User: The target is an MSMEG_0570 family protein from Marinobacterium.

Target sequence: MPAINFNVRWPDGSEDSCYSPSTVVRDHFKTGDTMPLAEFVSKAEVALDSASQRVEQKFGYACSSSMDQLAVIKAKAARFEASEHPEIEITHIS

Starting antibody Fv, heavy (HC) and light (LC) chains, each numbered sequentially: VH: QVQLQESGPGLVAPSQSLSITCTVSGFSLTSRSVNWVRQPPGKGLEWLGMIALDGSAYYNSALKSRLSISKDNSKSQVFLKMNSLHTDDTARYYCARPEHGGFAYWGQGTTLTVSS VL: DIVLTQSPASLSASVGETVTITCRASGNIYKNLAWYQQKQGKSPQLLVYSASTLEDGVPSRFSGSGSGTQYSLKINSLQPEDFGSYYCQHFSLDTMTFGGGTKLEIK

Predicted complex (target, then binder):
């Protein structure tokens, strides 16, 4: 079960490489997607929770890296709460 | 209550094969993975490989050609085999169980000496 | 494969001092990093996982930090029982790598 990265561009133009311990993130995002910030955070939560569950099924322990990545996403998303119509772009999925 | 205990031959000649057993208790091998780690005298820790719940094994790429990890779930045993031993393989061999994102449980280790 | 470079390789310090040990990864490891203490003749003991989370029972004078490729273990107010060896580890799902270790000795 390979880990993968999904790269995002934030409303301020900055870019991050987000970690997923499972390829299941491809069920939720595609390269080139743009979406409202709230939709991105919601989809990221579902995707990373699913990734954590798949890790537990294979290795038998809770995957803290999924929850850590989600917390980082939520923290950075909060910086754009006051922005008018903030949007996220998925720039790459490795 | 979680315990891991290694047992092995102690002394082996060069070019022979190593077989070490990790016996576990307090958990099922169908619910937790197990890892192997070694430490040469006076040196650092080296990860050797692991076996997942479904019996898939993963190896340190530098040692992969000489390693085989398997298990018997019903006996609560994990097996490490290493072929073509060198004196450099002299080390203490540990089995360890991950939790949270680290190896929270370790056996006491067993010493292997590879000598003529 | 990820390579971890620990520094320093050895360190002398006095009881009551604060020390920092560093671990540099050859690529982003996304806080998938654990720290271990190993006392002479004993098995390693987990101190920190996920870069900054203390394992249950570990004294609060230990703390881990870092992100990306740079990570640190800090030990505040060293106690006599803190001397020994310390290892960082990239804790991936199916691939693990240890740092070379840091030997912490009493001055």
């Amino acid at each position: 079960m390979p880990a993968i990265n999904f790269n995002v561009r934030w409303p301020d133009g900055s870019e991050d490489s987000c970690y997923s311990p499972s390829t299941v993130v491809r069920d939720h995002f595609k390269t080139g997607d743009t979406m409202p910030l709230a939709e991105f955070v919601s989809k990221a939560e579902v995707a990373l929770d699913s990734a954590s569950q798949r890790v537990e099924q294979k290795f038998g322990y809770a995957c803290s890296s999924s929850m850590d990545q989600l917390a980082v996403i939520k923290a950075k998303a909060a910086r754009f709460e006051a922005s008018e119509h903030p949007e996220i772009e998925i720039t790459h999925i490795s | 209550q979680v315990q891991l205990q290694e047992s092995g031959p102690g002394l082996v000649a060069p070019s022979q094969s190593l077989s070490i057993t990790c016996t576990v208790s307090g958990f099922s091998l169908t619910s937790r993975s197990v890892n192997w780690v070694r430490q040469p005298p006076g040196k650092g820790l080296e990860w050797l490989g692991m076996i997942a719940l479904d019996g898939s094994a993963y190896y340190n790429s530098a040692l992969k050609s000489r390693l085989s990890i398997s298990k018997d779930n019903s006996k609560s045993q994990v097996f490490l085999k290493m072929n073509s031993l060198h004196t450099d393989d002299t080390a203490r061999y540990y089995c360890a169980r991950p939790e949270h994102g680290g190896f929270a449980y370790w056996g006491q280790g067993t010493t292997l000496t590879v000598s003529s | 494969d990820i390579v971890l470079t620990q520094s320093p390789a050895s360190l002398s310090a006095s009881v009551g001092e604060t020390v920092t040990i560093t671990c540099r990864a050859s690529g982003n490891i996304y806080k998938n990093l654990a720290w271990y203490q190993q006392k002479q003749g004993k098995s390693p003991q987990l101190l920190v996982y996920s870069a900054s989370t203390l394992e249950d029972g570990v004294p609060s004078r230990f703390s881990g930090s870092g992100s990306g490729t740079q990570y640190s273990l800090k030990i505040n107010s060293l106690q006599p029982e803190d001397f020994g060896s310390y290892y960082c580890q990239h804790f991936s799902l199916d691939t693990m790598t240890f740092g070379g270790g840091t030997k912490l000795e009493i001055k």

All structures and mutation effects here are inferred from computer predictions, not measured.

Is the HC Leu53Ile + HC Gly101Glu variant predicted to bind better than the starting design?

Model: Yes, it is the better predicted binder and becomes the working design. In CDR-H3, Gly101 only grazed target Tyr61. Glutamate reaches target Tyr61, Cys63 and Ser64 and hydrogen-bonds to Ser64 and Ser65, whose hydroxyls and backbone suit a carboxylate. In CDR-H2, Ile53 keeps the backbone hydrogen bond to target Lys58 but leaves Gly60. Neither mutation is isolated.

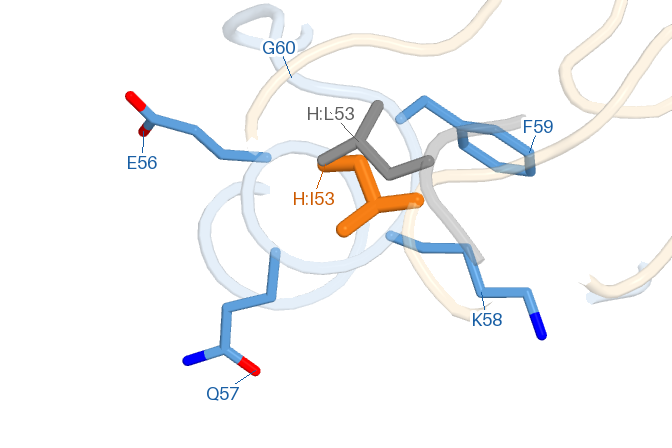
HC Leu53Ile beside target Lys58, Phe59 and Gly60, with the old side chain gray, the new one orange and target residues blue. Here and below, any dashes link polar atoms that lie close in one sampled model; the text goes by what most predictions agree on, which may be fewer bonds.

User: Categorise HC Glu99Arg + LC Leu93Tyr: affinity-enhancing, affinity-reducing or affinity-neutral?

Model: Affinity-neutral in the prediction, so neither is kept. Arg99 goes from no steady contact to brushing target Tyr61. In CDR-L3, Tyr93 keeps leucine's packing on target Pro21, Val55 and Phe59, adding Tyr19, Tyr61, Cys63 and a hydrogen bond to Ser65. HC Glu101 and LC Asn32 lose bonds to that serine, perhaps cancelling the gain.

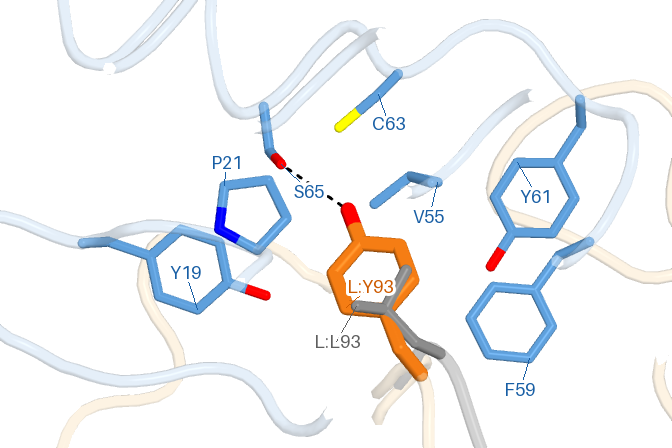
LC Leu93Tyr among target Tyr19, Pro21, Phe59 and Ser65.

User: After HC Ile53Leu + LC Asp94Phe, does predicted binding go down?

Model: Yes, it goes down, and both are dropped. Leu53 regains target Gly60, and Phe94 packs against Met1, Pro2 and Phe59, where aspartate only skimmed the first two. HC Asp54 stops packing on target Lys58, but the contacts offer no clear explanation.

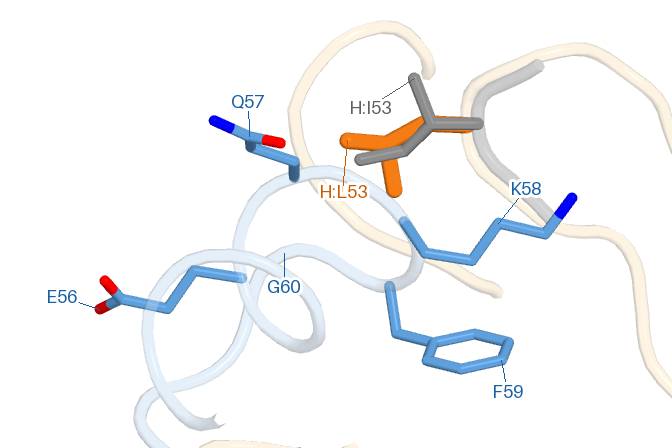
HC Ile53Leu near target Lys58, Phe59 and Gly60.

User: Is HC Arg32Val + LC Asn32Leu expected to beat the working design?

Model: Yes, it is predicted to bind better, and both are carried forward. In CDR-H1, valine keeps arginine's packing on target Gly60 without its hydrogen bond. In CDR-L1, leucine trades asparagine's bonds to target Tyr19 and Ser65 for packing on Ser65. That serine now bonds to the LC Tyr30 backbone instead of HC Glu101. Nonpolar side chains may help because they cost less to strip of water.

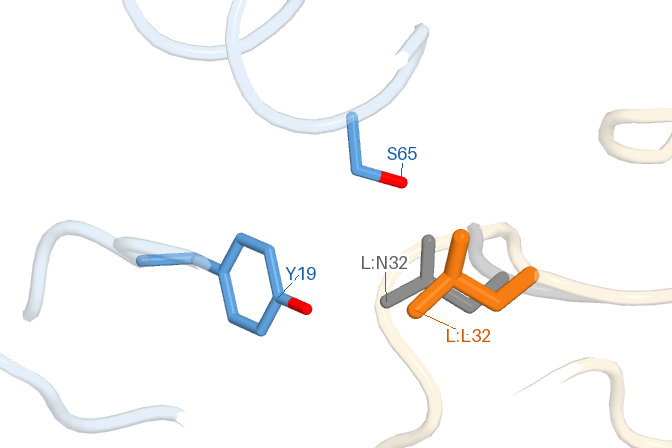
LC Asn32Leu beside target Tyr19 and Ser65.

User: How would you categorise HC Ser33Val + HC His100Leu?

Model: Affinity-reducing in the model, so the working design stands. In CDR-H1, Val33 keeps the backbone hydrogen bond and packing with target Phe59, but lacks the hydroxyl for serine's second bond. Leu100 packs on target Ala62, where histidine grazed Tyr61. HC Glu101 shifts toward target Ser65, and LC Tyr30 loses its bond there.

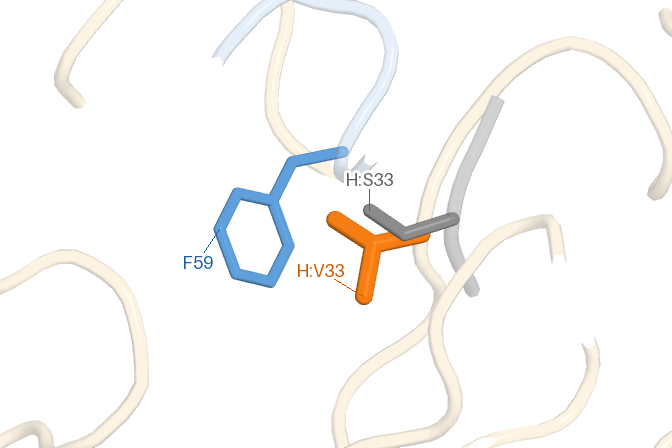
HC Ser33Val against target Phe59.

User: Does predicted binding fall with HC Val32Thr + HC Ser33Tyr?

Model: Yes, sharply, and both are discarded. No reliable bound arrangement emerges, so the new contacts are unknown. Serine sat right against the backbone of target Phe59, and a tyrosine ring may not fit, though threonine replacing valine beside target Gly60 could contribute.

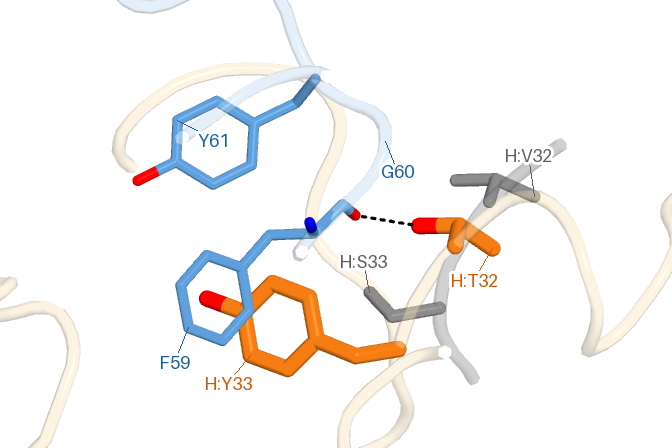
HC Val32Thr + HC Ser33Tyr with target Phe59, Gly60 and Tyr61.

User: Is HC Tyr58Val + LC Leu93Arg a better predicted binder than the working design?

Model: No, a poorer one, and it is set aside. In CDR-H2, Tyr58 packed against and hydrogen-bonded to target Lys58, while the shorter valine makes no steady contact. Arg93 retains leucine's packing and adds a bond to the backbone of target Pro21. Losing the tyrosine is a plausible cause, though LC Tyr30 also releases target Ser65.

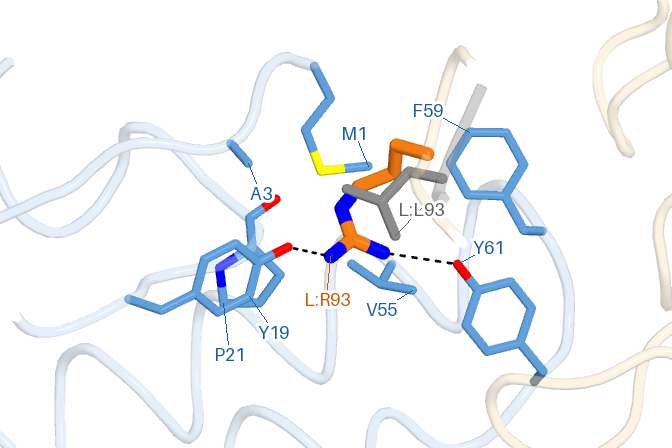
LC Leu93Arg among target Pro21, Val55 and Phe59.

User: Which category fits HC Ala52Leu + LC Phe91Tyr?

Model: Strongly affinity-reducing, by prediction, so neither stays. Ala52 touched target Lys58 and Phe59, but leucine touches only Phe59. Lys58 also loses HC Tyr58 and its salt bridge with HC Asp54, suggesting that the extra bulk disrupts its niche in CDR-H2. Tyr91 packs on target Tyr61 as phenylalanine did.

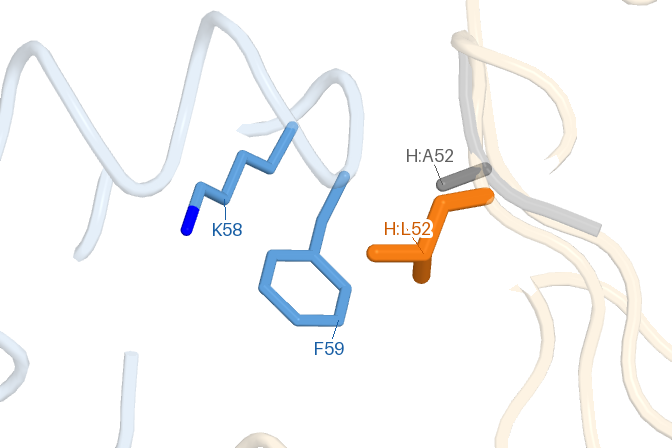
HC Ala52Leu beside target Lys58 and Phe59.

User: With HC Ser33Gly + HC Ile53Leu, does modelled binding weaken?

Model: Yes, it weakens, and the working design is unchanged. Gly33 keeps only the backbone hydrogen bond to target Phe59, losing serine's packing and second bond. Leu53 again adds target Gly60, and LC Tyr30 loses its bond to Ser65. Position 33 may need at least a small side chain.

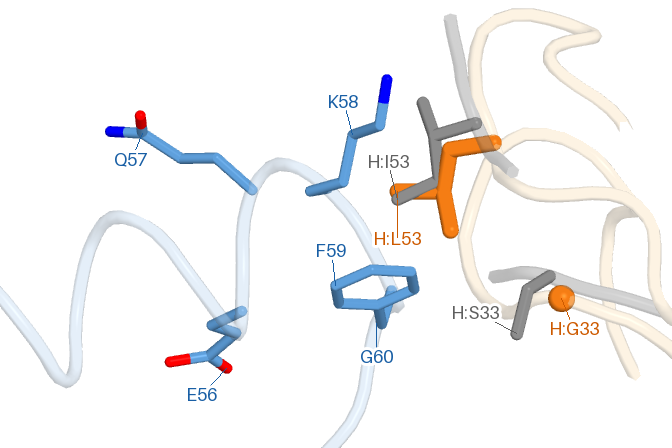
HC Ser33Gly + HC Ile53Leu along target Glu56 to Gly60.

User: Is LC Ser92Leu + LC Leu93Asp predicted to outdo the working design?

Model: Yes, it is the better predicted binder, and both are adopted. Asp93 leaves target Pro21, Val55 and Phe59 to pack on Pro2 and hydrogen-bond to the Ala3 backbone, a natural partner for a carboxylate. Leu92 brushes target Ala3 and Tyr19 rather than Tyr61, and LC Met96 now meets Phe59. The gain comes despite losing the HC Asp54 salt bridge and some packing by HC Ala52 and LC Phe91.

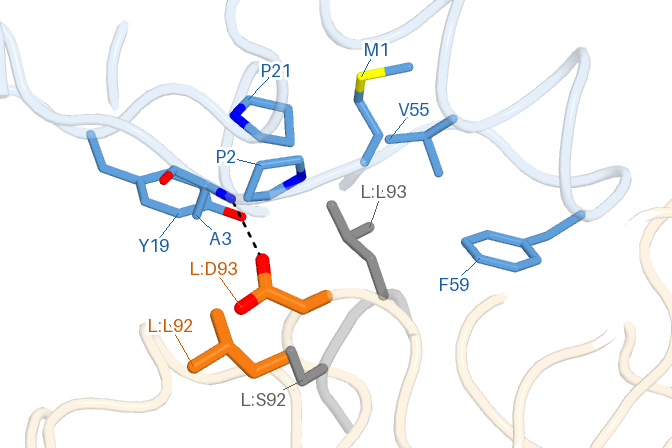
LC Ser92Leu + LC Leu93Asp with target Pro2, Ala3, Tyr19 and Phe59.

User: Where does HC Ser33Ala + HC Ser56Asp fall among the categories?

Model: Affinity-neutral, as computed, so it is not retained. Ala33 keeps the backbone bond and packing with target Phe59 but loses the hydroxyl's bond. Position 56, previously without steady contact, forms a salt bridge to target Lys58, and HC Asp54 regains its own. Either these changes offset each other or they matter little.

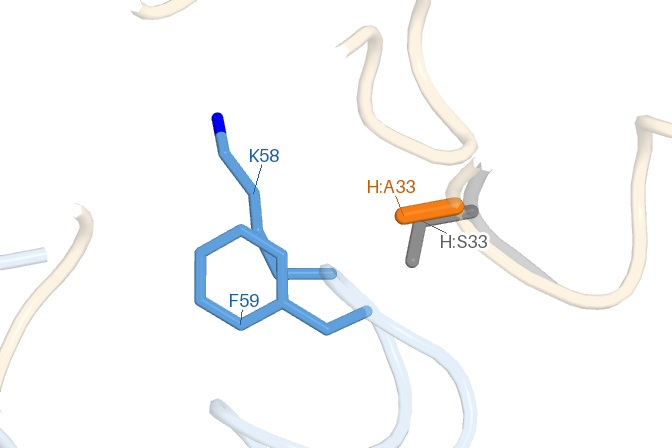
HC Ser33Ala near target Lys58 and Phe59.

User: Does expected binding drop after HC Ser33Asp + HC Glu101Ile?

Model: Yes, steeply, and both are rejected. The model cannot place the antibody with confidence. Aspartate may put an unwelcome charge against the backbone of target Phe59, and isoleucine cannot supply glutamate's hydrogen bonds to Ser64. Either could be responsible.

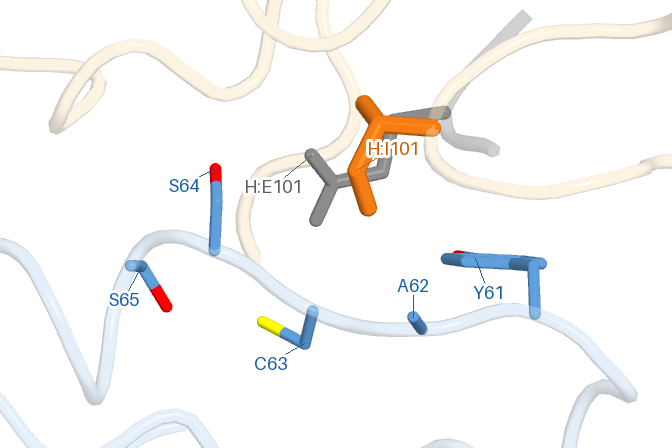
HC Glu101Ile with target Tyr61 to Ser65.

User: Is HC Ile53Leu + LC Leu92Ser a stronger predicted binder than the working design?

Model: No, it is far poorer and goes no further. Leu53 adds target Gly60, while Ser92 drifts from Ala3 and Tyr19 toward Tyr61. LC Asp93 loses its bond to target Ala3, so Leu92 may help position its neighbour. Every return to Leu53 fares worse, though always alongside another mutation.

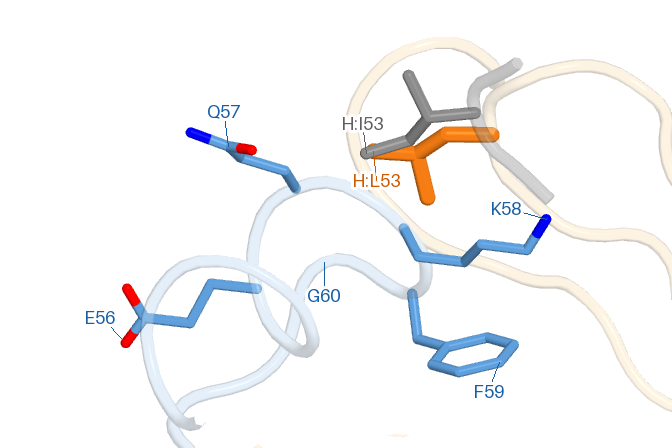
HC Ile53Leu alongside target Lys58, Phe59 and Gly60.

User: How does LC Tyr30Asp + LC Leu92Tyr classify?

Model: Strongly affinity-reducing in the prediction, so neither is taken up. Asp30 still packs on target Tyr19 but exchanges the backbone bond to Ser65 for a bond to Asn5. Tyr92 bonds to Asn5 too, and packs on Ala3 and Tyr19, which leucine only grazed. Meanwhile LC Asp93 loses its bond to target Ala3 and LC Met96 leaves Phe59, which may outweigh the additions.

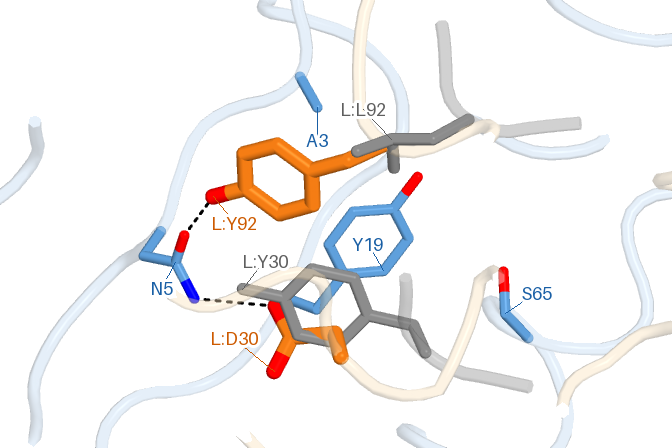
LC Tyr30Asp + LC Leu92Tyr among target Ala3, Asn5, Tyr19 and Ser65.

User: After HC His100Arg + LC Ser50Asp, does predicted binding decline?

Model: Yes, it declines, and both are left out. Arg100 skims target Tyr61 as histidine did, and Asp50 in CDR-L2 keeps serine's hydrogen bond to Ser64. These unchanged contacts do not explain the loss.

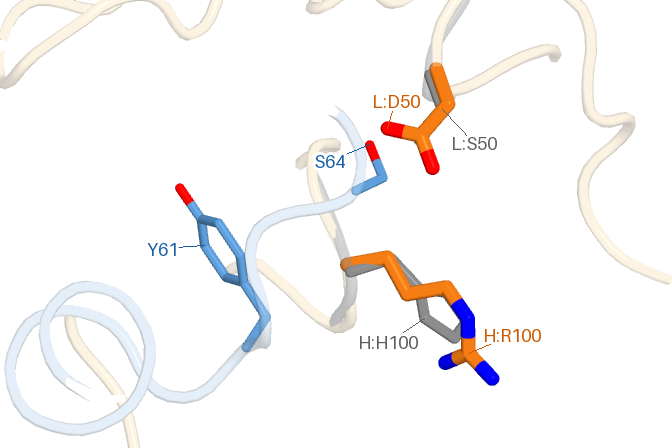
HC His100Arg + LC Ser50Asp near target Tyr61 and Ser64.

User: Which design is best overall, and what does this target want?

Model: The best carries HC Arg32Val + HC Leu53Ile + HC Gly101Glu + LC Asn32Leu + LC Ser92Leu + LC Leu93Asp. It is predicted to bind far better than the start, with moderate confidence in its interface.

Final sequence: VH: QVQLQESGPGLVAPSQSLSITCTVSGFSLTSVSVNWVRQPPGKGLEWLGMIAIDGSAYYNSALKSRLSISKDNSKSQVFLKMNSLHTDDTARYYCARPEHEGFAYWGQGTTLTVSS VL: DIVLTQSPASLSASVGETVTITCRASGNIYKLLAWYQQKQGKSPQLLVYSASTLEDGVPSRFSGSGSGTQYSLKINSLQPEDFGSYYCQHFLDDTMTFGGGTKLEIK

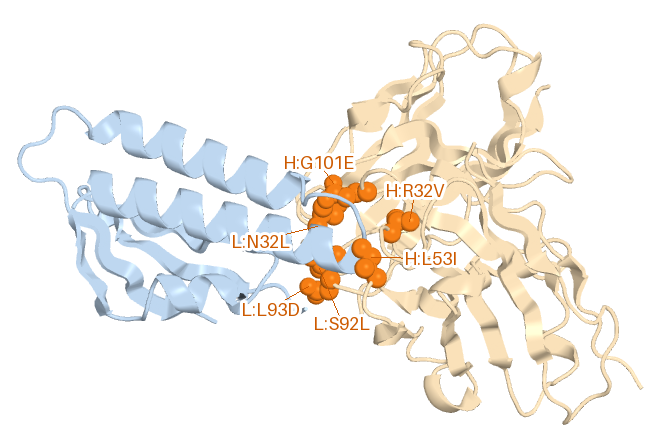
The whole final complex, target pale blue and binder pale orange, with side chains that differ from the start as orange spheres.

The predictions favor a grip on target Lys58 to Ser65, though mutations always come in pairs, so individual preferences are inferred. Around target Lys58 and Phe59, they favor small residues at HC 33 and 52, isoleucine at HC 53, tyrosine at HC 58 and methionine packing from HC 50 and LC 96. Target Tyr61 to Ser64 suits glutamate at HC 101, and Ser65 suits LC Tyr30 and nonpolar LC Leu32. At the target's N-terminus, they favor LC Asp93 with Leu92 beside it.

They disfavor bulk at HC 52, bulk, charge or glycine at HC 33, and changes that loosen HC Tyr58 or LC Asp93. Extra contacts, even salt bridges to target Lys58, do not reliably improve predicted binding.